# Nanobody mutations at the interface with a GIY-YIG domain-containing protein

The starting design, a 118-residue nanobody, met a GIY-YIG domain-containing protein mainly through CDR3.

Target sequence: MNWLVYLIRCSDGTLYTGITTDIERRLREHATGKGAKYFRGRQPVELLYLEEGHDRSSASKREIAIKRLRRTEKDLLPASTSNSLSRPDFALSWSPLLREVAVRQDPAATAP

Starting nanobody: QVQLVESGGGLVQPGGSLRLSCVDSRSTYTYKSMNWYRQAPGKERELVAALTSGGTTNYADSVKGRFTISRDNAKNTVYLQMRDLKPEDTAVYYCNLERKYGLVPDPWGQGTQVTVSS

Folding the sequences together gives this model.
């Protein structure tokens, strides 16, 4: 089965590790309050890591292993060769829909 | 947390030059483009220059031939070299990283003021 292991940077700077069979659906769930309780009060900001080639059991074991890493070790995962996001031929159908959950920000400090 | 810091602005006479810098203090592995925007008083923010991860550049018509965007990967720094500056270039300049797998837009930094006046 095509289970994925993923790592997300959150709005508070923390990192969230999870598994899923459909990364776009799961990220939308997290962003709209239908996902993990961890995202009550946090926004998913950036998908940093995606690891393919798992079944449910191996994905669960990998998730646990990643959660046990020190933050400095987790910070190395985006550059690793196991990260599908870093391959030049890899593409997700990431749409403006995920960007549409972004809140407007005041982009400039008021000029004095 | 803001991770992009703009610098290099200042007061310059017409015809002068400035080089703006934008430092990304975090490594960014998967980006779509690195961009410079500007906002003059009373105007909307506008894209000035963009550099894609593939090396393609794009410029606003008003700055073509005068501004050059570049990146020094060793320093994690994006530059905007501005030459032949005109009063119309007066604005706060912002850099922005468009992430390939970003789920929300990055927040804007404080920017750097460029003032072209004699």
């Amino acid at each position: 089965m095509n289970w994925l292991v993923y790592l997300i940077r959150c709005s508070d700077g923390t990192l969230y590790t999870g598994i899923t069979t459909d990364i776009e659906r799961r990220l939308r769930e997290h962003a709209t309050g239908k996902g993990a309780k961890y995202f009550r009060g946090r926004q998913p900001v950036e998908l940093l890591y995606l690891e393919e080639g798992h079944d449910r059991s191996s994905a669960s074991k990998r998730e646990i292993a990643i959660k046990r890493l020190r933050r400095t070790e987790k910070d190395l995962l985006p550059a690793s060769t196991s990260n599908s996001l870093s391959r030049p031929d890899f593409a997700l159908s990431w749409s403006p829909l995920l960007r549409e959950v972004a809140v407007r920000q005041d982009p400039a400090a008021t000029a004095p | 947390q803001v991770q992009l810091v703009e610098s290099g602005g200042g007061l310059v006479q017409p015809g002068g030059s400035l080089r703006l810098s934008c430092v990304d203090s975090r490594s960014t592995y998967t980006y779509k483009s690195m961009n410079w925007y500007r906002q003059a008083p009373g105007k909307e923010r506008e894209l000035v220059a963009a550099l894609t991860s593939g090396g393609t550049t794009n410029y606003a018509d008003s700055v073509k031939g005068r501004f050059t965007i570049s990146r020094d990967n060793a320093k994690n720094t994006v530059y905007l070299q501005m030459r032949d500056l005109k009063p119309e270039d007066t604005a706060v300049y912002y850099c922005n990283l468009e992430r390939k797998y970003g789920l929300v837009p990055d927040p804007w930094g404080q920017g750097t003021q460029v003032t072209v006046s004699s």

All structures and binding outcomes here were computed, with no experimental measurement behind them. Numbering is sequential along each chain, not by an antibody scheme.

Binder Y101 and L103 formed backbone hydrogen bonds with target strand residues L47 and V45, respectively, and binder R99 made a salt bridge with target E46. In CDR1, Y29 rested on target P78 and A79. Each mutant of the binder was compared with the baseline, the best design up to that point.

## CDR3 and the target strand

P107L replaced a proline that grazed target Q105. It was a predicted downgrade to binding. The mutant could not be placed reliably, perhaps because proline had helped shape the loop.

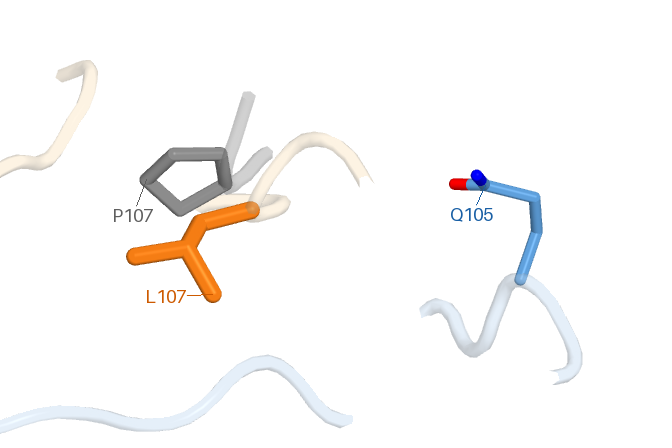
P107L near target Q105, with the old side chain gray, the new one orange and target residues blue. Here and below, any dashes link polar atoms that lie close in one sampled model; some don't hold up in repeat predictions, and the text doesn't count them.

L103I altered a leucine lying among target L27, P44, V45, E46, W94 and L98. Given this mutation, the nanobody was expected to surpass the baseline in binding, and it was carried forward. Isoleucine kept the V45 backbone bond and traded W94 and L98 for target I8 and L47, while binder V104 gained a backbone bond to target P44. Beta-branched side chains favor extended backbones, which probably suited this strand pairing.

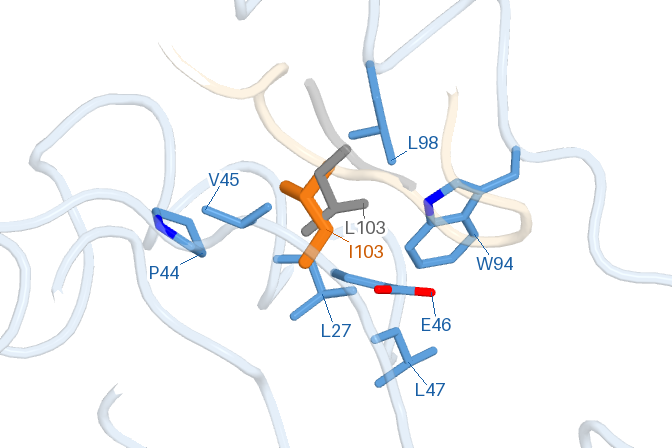
L103I with target L27, P44, V45, E46, L47, W94 and L98.

R26W/R99Q/G102N/D106N changed an arginine near target R71, the arginine paired with target E46, a glycine hydrogen-bonded to target W94 and an aspartate skirting target V45 and Q105. The set rendered the binder less potent in the prediction. No dependable complex emerged; losing the salt bridge may have contributed, but no mutation was isolated.

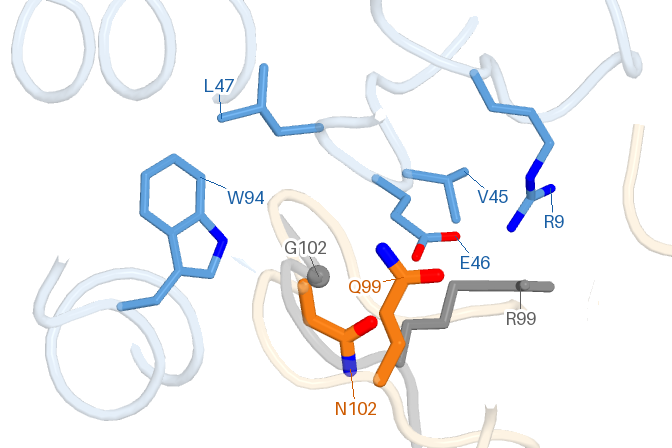
R99Q and G102N, overlaid on the baseline pose, with target R9, V45, E46, L47 and W94.

R26E/Y29E/K100I/G102K again changed R26 and G102, along with a lysine brushing target E46 and W94 and a tyrosine that now contacted target R9, L48, R71 and D75. Carrying these, the mutant was predicted to bind about as well as the baseline, which was retained. The binder shifted, neither glutamate held a contact, and I100 and K102 touched only lightly. A new bond from binder Y101 to the target A91 backbone may have offset the losses.

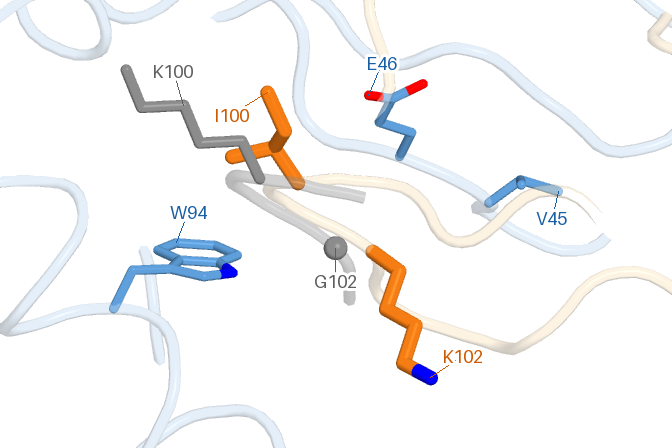
G102K and K100I with target V45, E46 and W94.

G102F alone replaced the glycine whose backbone bonded to target W94. It amounted to a large downgrade in predicted binding. Modelling found no convincing pose. Since lysine had been tolerated in combination, the likely problem was the rigid ring's bulk rather than side chains in general.

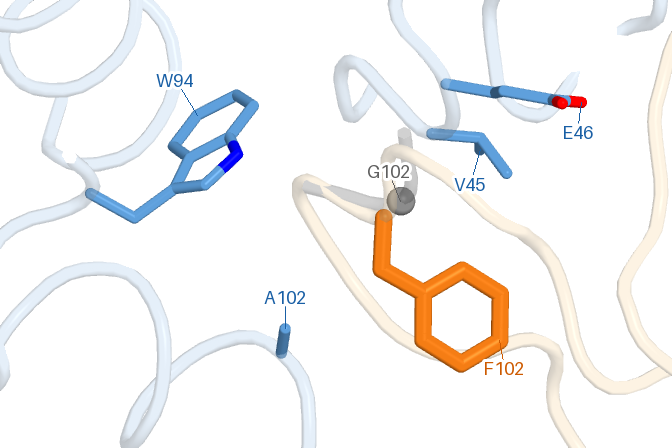
G102F with target V45, E46, W94 and A102.

Y101W enlarged a tyrosine that lay against target L47, L85, L92 and W94 and bonded to the L47 and L85 backbones. The mutant was expected to equal the baseline in binding and was not adopted. Tryptophan kept the L47 bond and contacted target L47, L85 and F90, suggesting that another large ring could compensate for the lost hydroxyl bond.

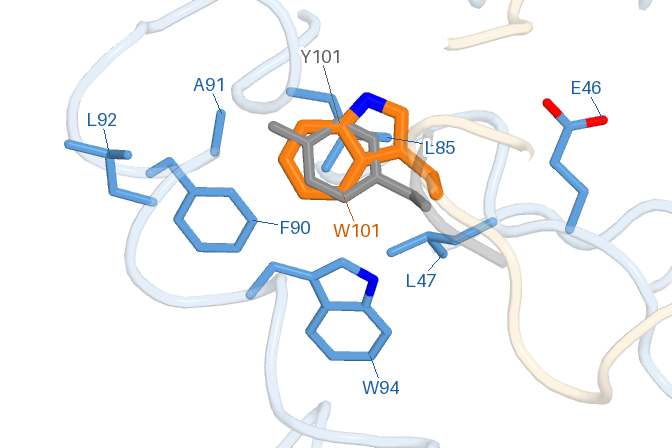
Y101W with target E46, L47, L85, F90, A91, L92 and W94.

I103D put an acid in place of the isoleucine nestled against target I8, L27 and P44 through L47. It made the binder far less potent in the model. No credible pose remained, probably because a carboxylate is costly to bury among hydrophobic residues and beside target E46.

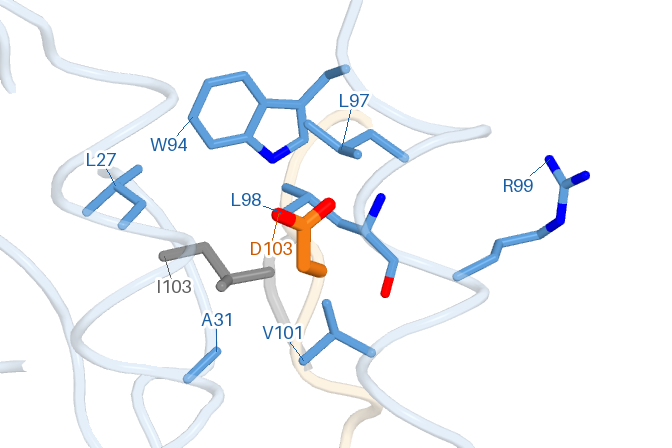
I103D, overlaid on the baseline pose, with target L27, A31, W94, L97, L98, R99 and V101.

Y29F/M34R/I103F/V104L changed that isoleucine, the tyrosine bonded to target R71 and D75, a methionine away from the interface and the valine against target Q43 and P44. With these, the nanobody was predicted to be a weaker binder than the baseline. It settled differently: F103 added target A31 and W94, F29 moved to target P78 and A79, and L104 lost the P44 backbone bond. The lost hydrogen bonds may have outweighed the added hydrophobic contact.

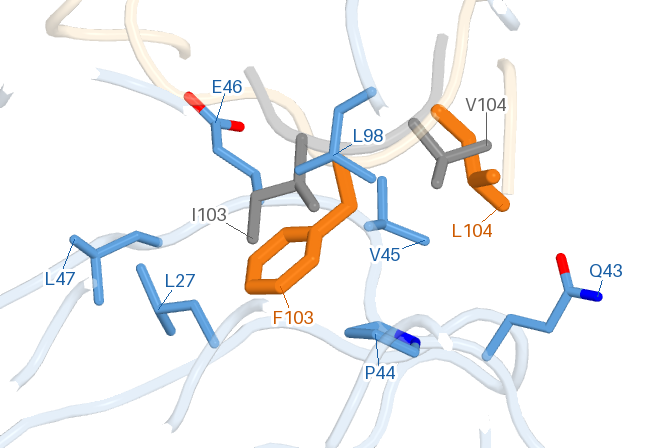
I103F and V104L with target L27, Q43, P44, V45, E46, L47 and L98.

## CDR1 and the surface around target L85

T30F replaced a threonine in marginal contact with target E46. It was a predicted upgrade to binding and entered the baseline. The ring reached target L85 and S86, and binder Y29 gained a bond to the target D75 backbone. Phenylalanine probably covered nonpolar surface beyond threonine's reach.

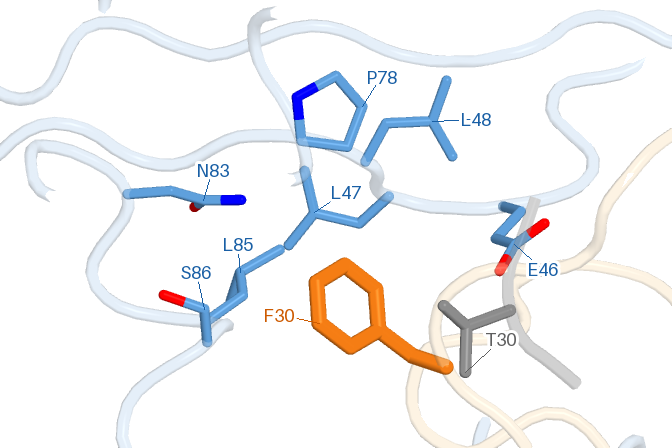
T30F with target E46, L47, L48, P78, N83, L85 and S86.

Y101E substituted the tyrosine now resting against target L47, L85 and F90. The mutant was expected to fall far short of the baseline in binding. Its placement was unresolved, consistent with a charge being unwelcome on this hydrophobic patch.

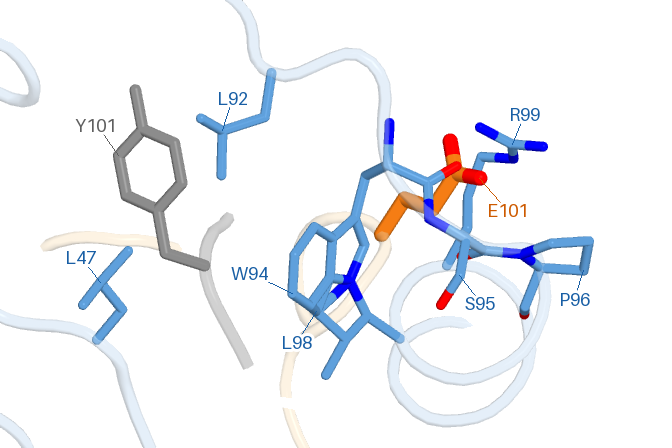
Y101E, overlaid on the baseline pose, with target L47, L92, W94, S95, P96, L98 and R99.

F30V/L97I/Y101H/D106G changed that tyrosine, the phenylalanine on target L85 and S86, a leucine without target contact and the aspartate near target V45 and Q105. Together they left the binder much less potent by prediction. The nanobody moved, bringing its framework against target A102 and V103. V30 held no contact, and H101 kept only target L85 and the L47 backbone bond. Shrinking both aromatics plausibly contributed, though neither change was tested alone.

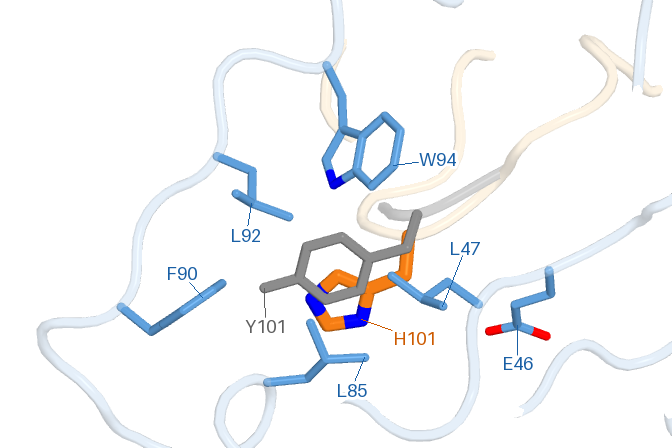
Y101H with target E46, L47, L85, F90, L92 and W94.

S27R replaced a serine with a backbone hydrogen bond to target R9. Carrying it, the nanobody was predicted to be a stronger binder, and it became the baseline. The pose changed and the arginine only brushed R9, so the contacts did not explain the gain.

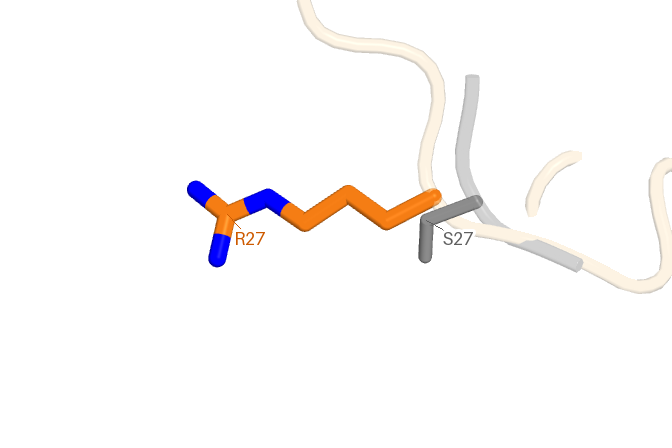
S27R, with no target residue close enough to be drawn.

## The interface rim and CDR2

V104F enlarged the valine that touched target Q43 and bonded to the P44 backbone. It counted as a downgrade to modelled binding. The ring reached target A31, Q43, P44 and V101, but the backbone bond disappeared, suggesting that its bulk disturbed the strand pairing.

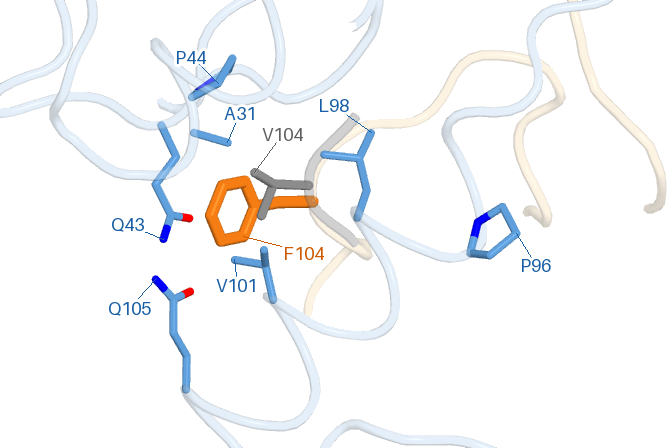
V104F with target A31, Q43, P44, P96, L98, V101 and Q105.

R26Y removed a positive charge lying against target R9. The mutant was expected to match the baseline in binding and was set aside. Tyrosine contacted target R9 and R71 and bonded to D75, while binder Y101 lost target F90; these effects may have cancelled.

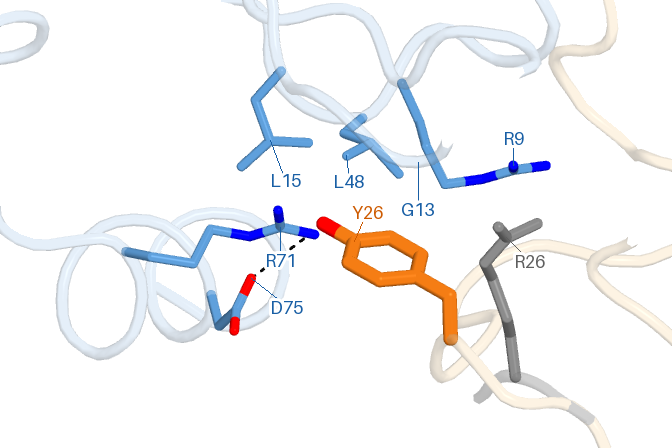
R26Y with target R9, G13, L15, L48, R71 and D75.

N58D altered a CDR2 asparagine with no persistent target contact. It left predicted potency essentially unchanged and was not kept. Aspartate also stayed clear of the target, the likely reason.

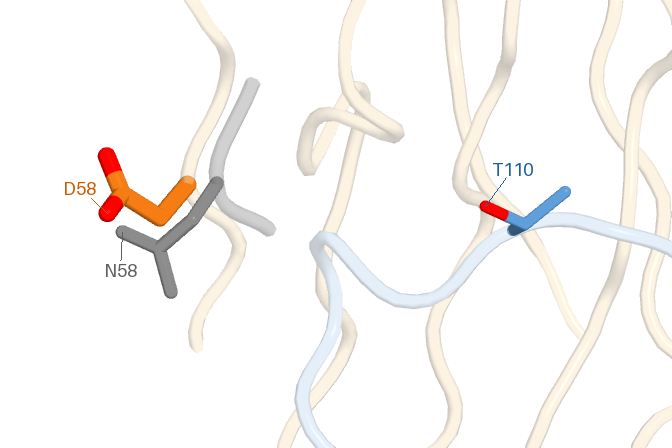
N58D with target T110.

## CDR3 and the target segment from R87 to R99

R26Y/T28I/K100R/P105V changed the arginine beside target R9, a threonine and a lysine without stable contacts, and a proline on target L98. This mutant was predicted to bind more strongly and became the baseline. In the adjusted pose, Y26 met target R9 and G13, I28 remained free, and binder V2 engaged target R9 and S11. R100 bonded to the backbones of target R87 and F90. V105 lay along target P96, L97 and L98, using its backbone to bond with target L97 and R99. Unlike proline, valine can donate a backbone hydrogen bond, which may have helped. Credit could not be apportioned, although R26Y alone had been neutral.

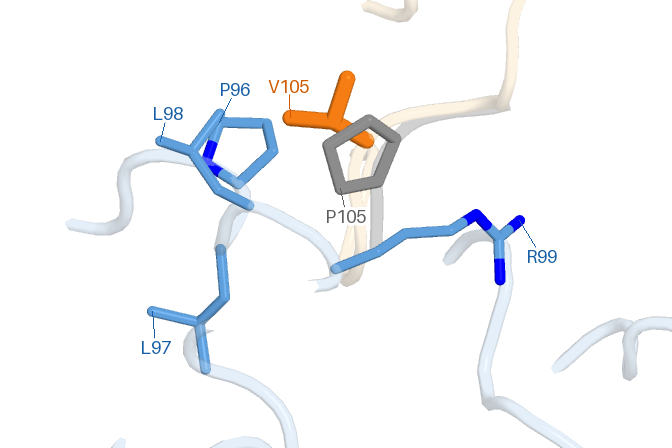
P105V with target P96, L97, L98 and R99.

Y101L replaced the tyrosine contacting target L47, L85, F90 and L92. It was a steep downgrade in computed binding. The complex could not be modelled with confidence, suggesting that hydrophobicity alone was insufficient here.

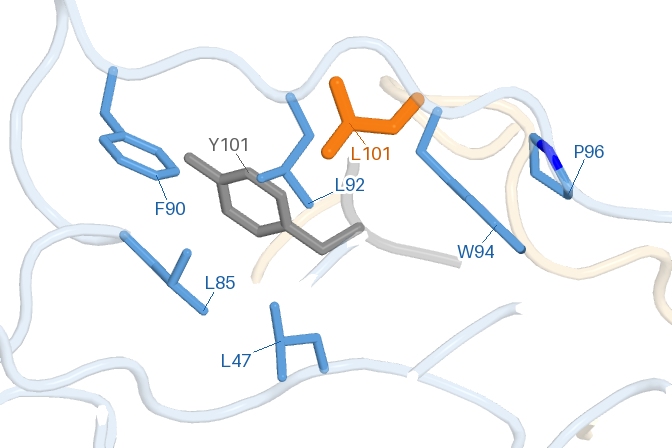
Y101L, overlaid on the baseline pose, with target L47, L85, F90, L92, W94 and P96.

Y101I changed the same tyrosine, which also bonded to the target L47 and L85 backbones. The mutant was expected to bind far more weakly than the baseline. Isoleucine retained only target L85, and the displaced binder lost the contacts made by its V2. As with leucine, the side chain probably could not span the patch.

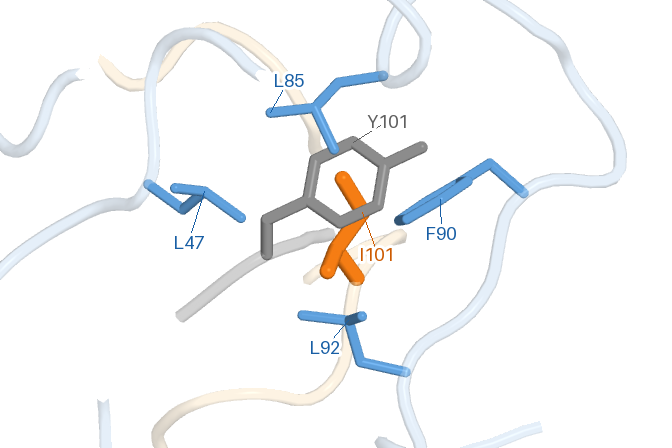
Y101I with target L47, L85, F90 and L92.

## The resulting complex

The best design carried R26Y/S27R/T28I/T30F/K100R/L103I/P105V. It was predicted to bind far better than the starting nanobody, with a confidently modelled interface.

Final nanobody: QVQLVESGGGLVQPGGSLRLSCVDSYRIYFYKSMNWYRQAPGKERELVAALTSGGTTNYADSVKGRFTISRDNAKNTVYLQMRDLKPEDTAVYYCNLERRYGIVVDPWGQGTQVTVSS

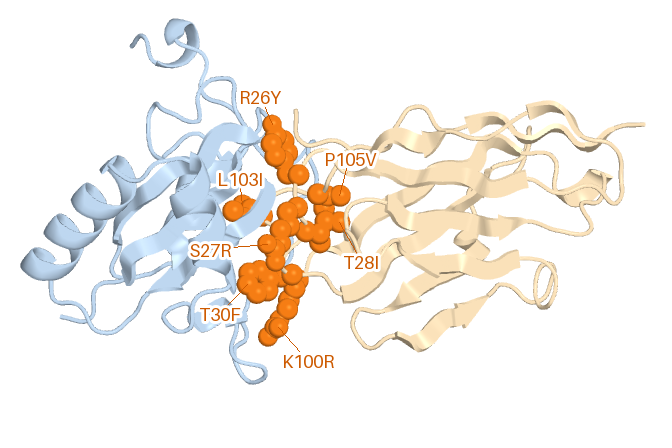
The whole final complex, target pale blue and binder pale orange, with side chains that differ from the start as orange spheres.

The predictions favored a CDR3 that paired its backbone with target P44, V45, L47 and L97. Binder position 101 needed a large aromatic, tyrosine or tryptophan, over target L47, L85 and F90. Position 103 did best with isoleucine against target I8 and L27, position 104 with valine, and position 30 with phenylalanine on target L85 and S86. Binder R27 helped for unclear reasons, while R100, V105 and the R99 salt bridge to target E46 belonged to the best design without being tested singly. The models argued against acids at binder 101 or 103, aliphatic residues at 101, phenylalanine at 102 or 104, and leucine in place of proline at 107.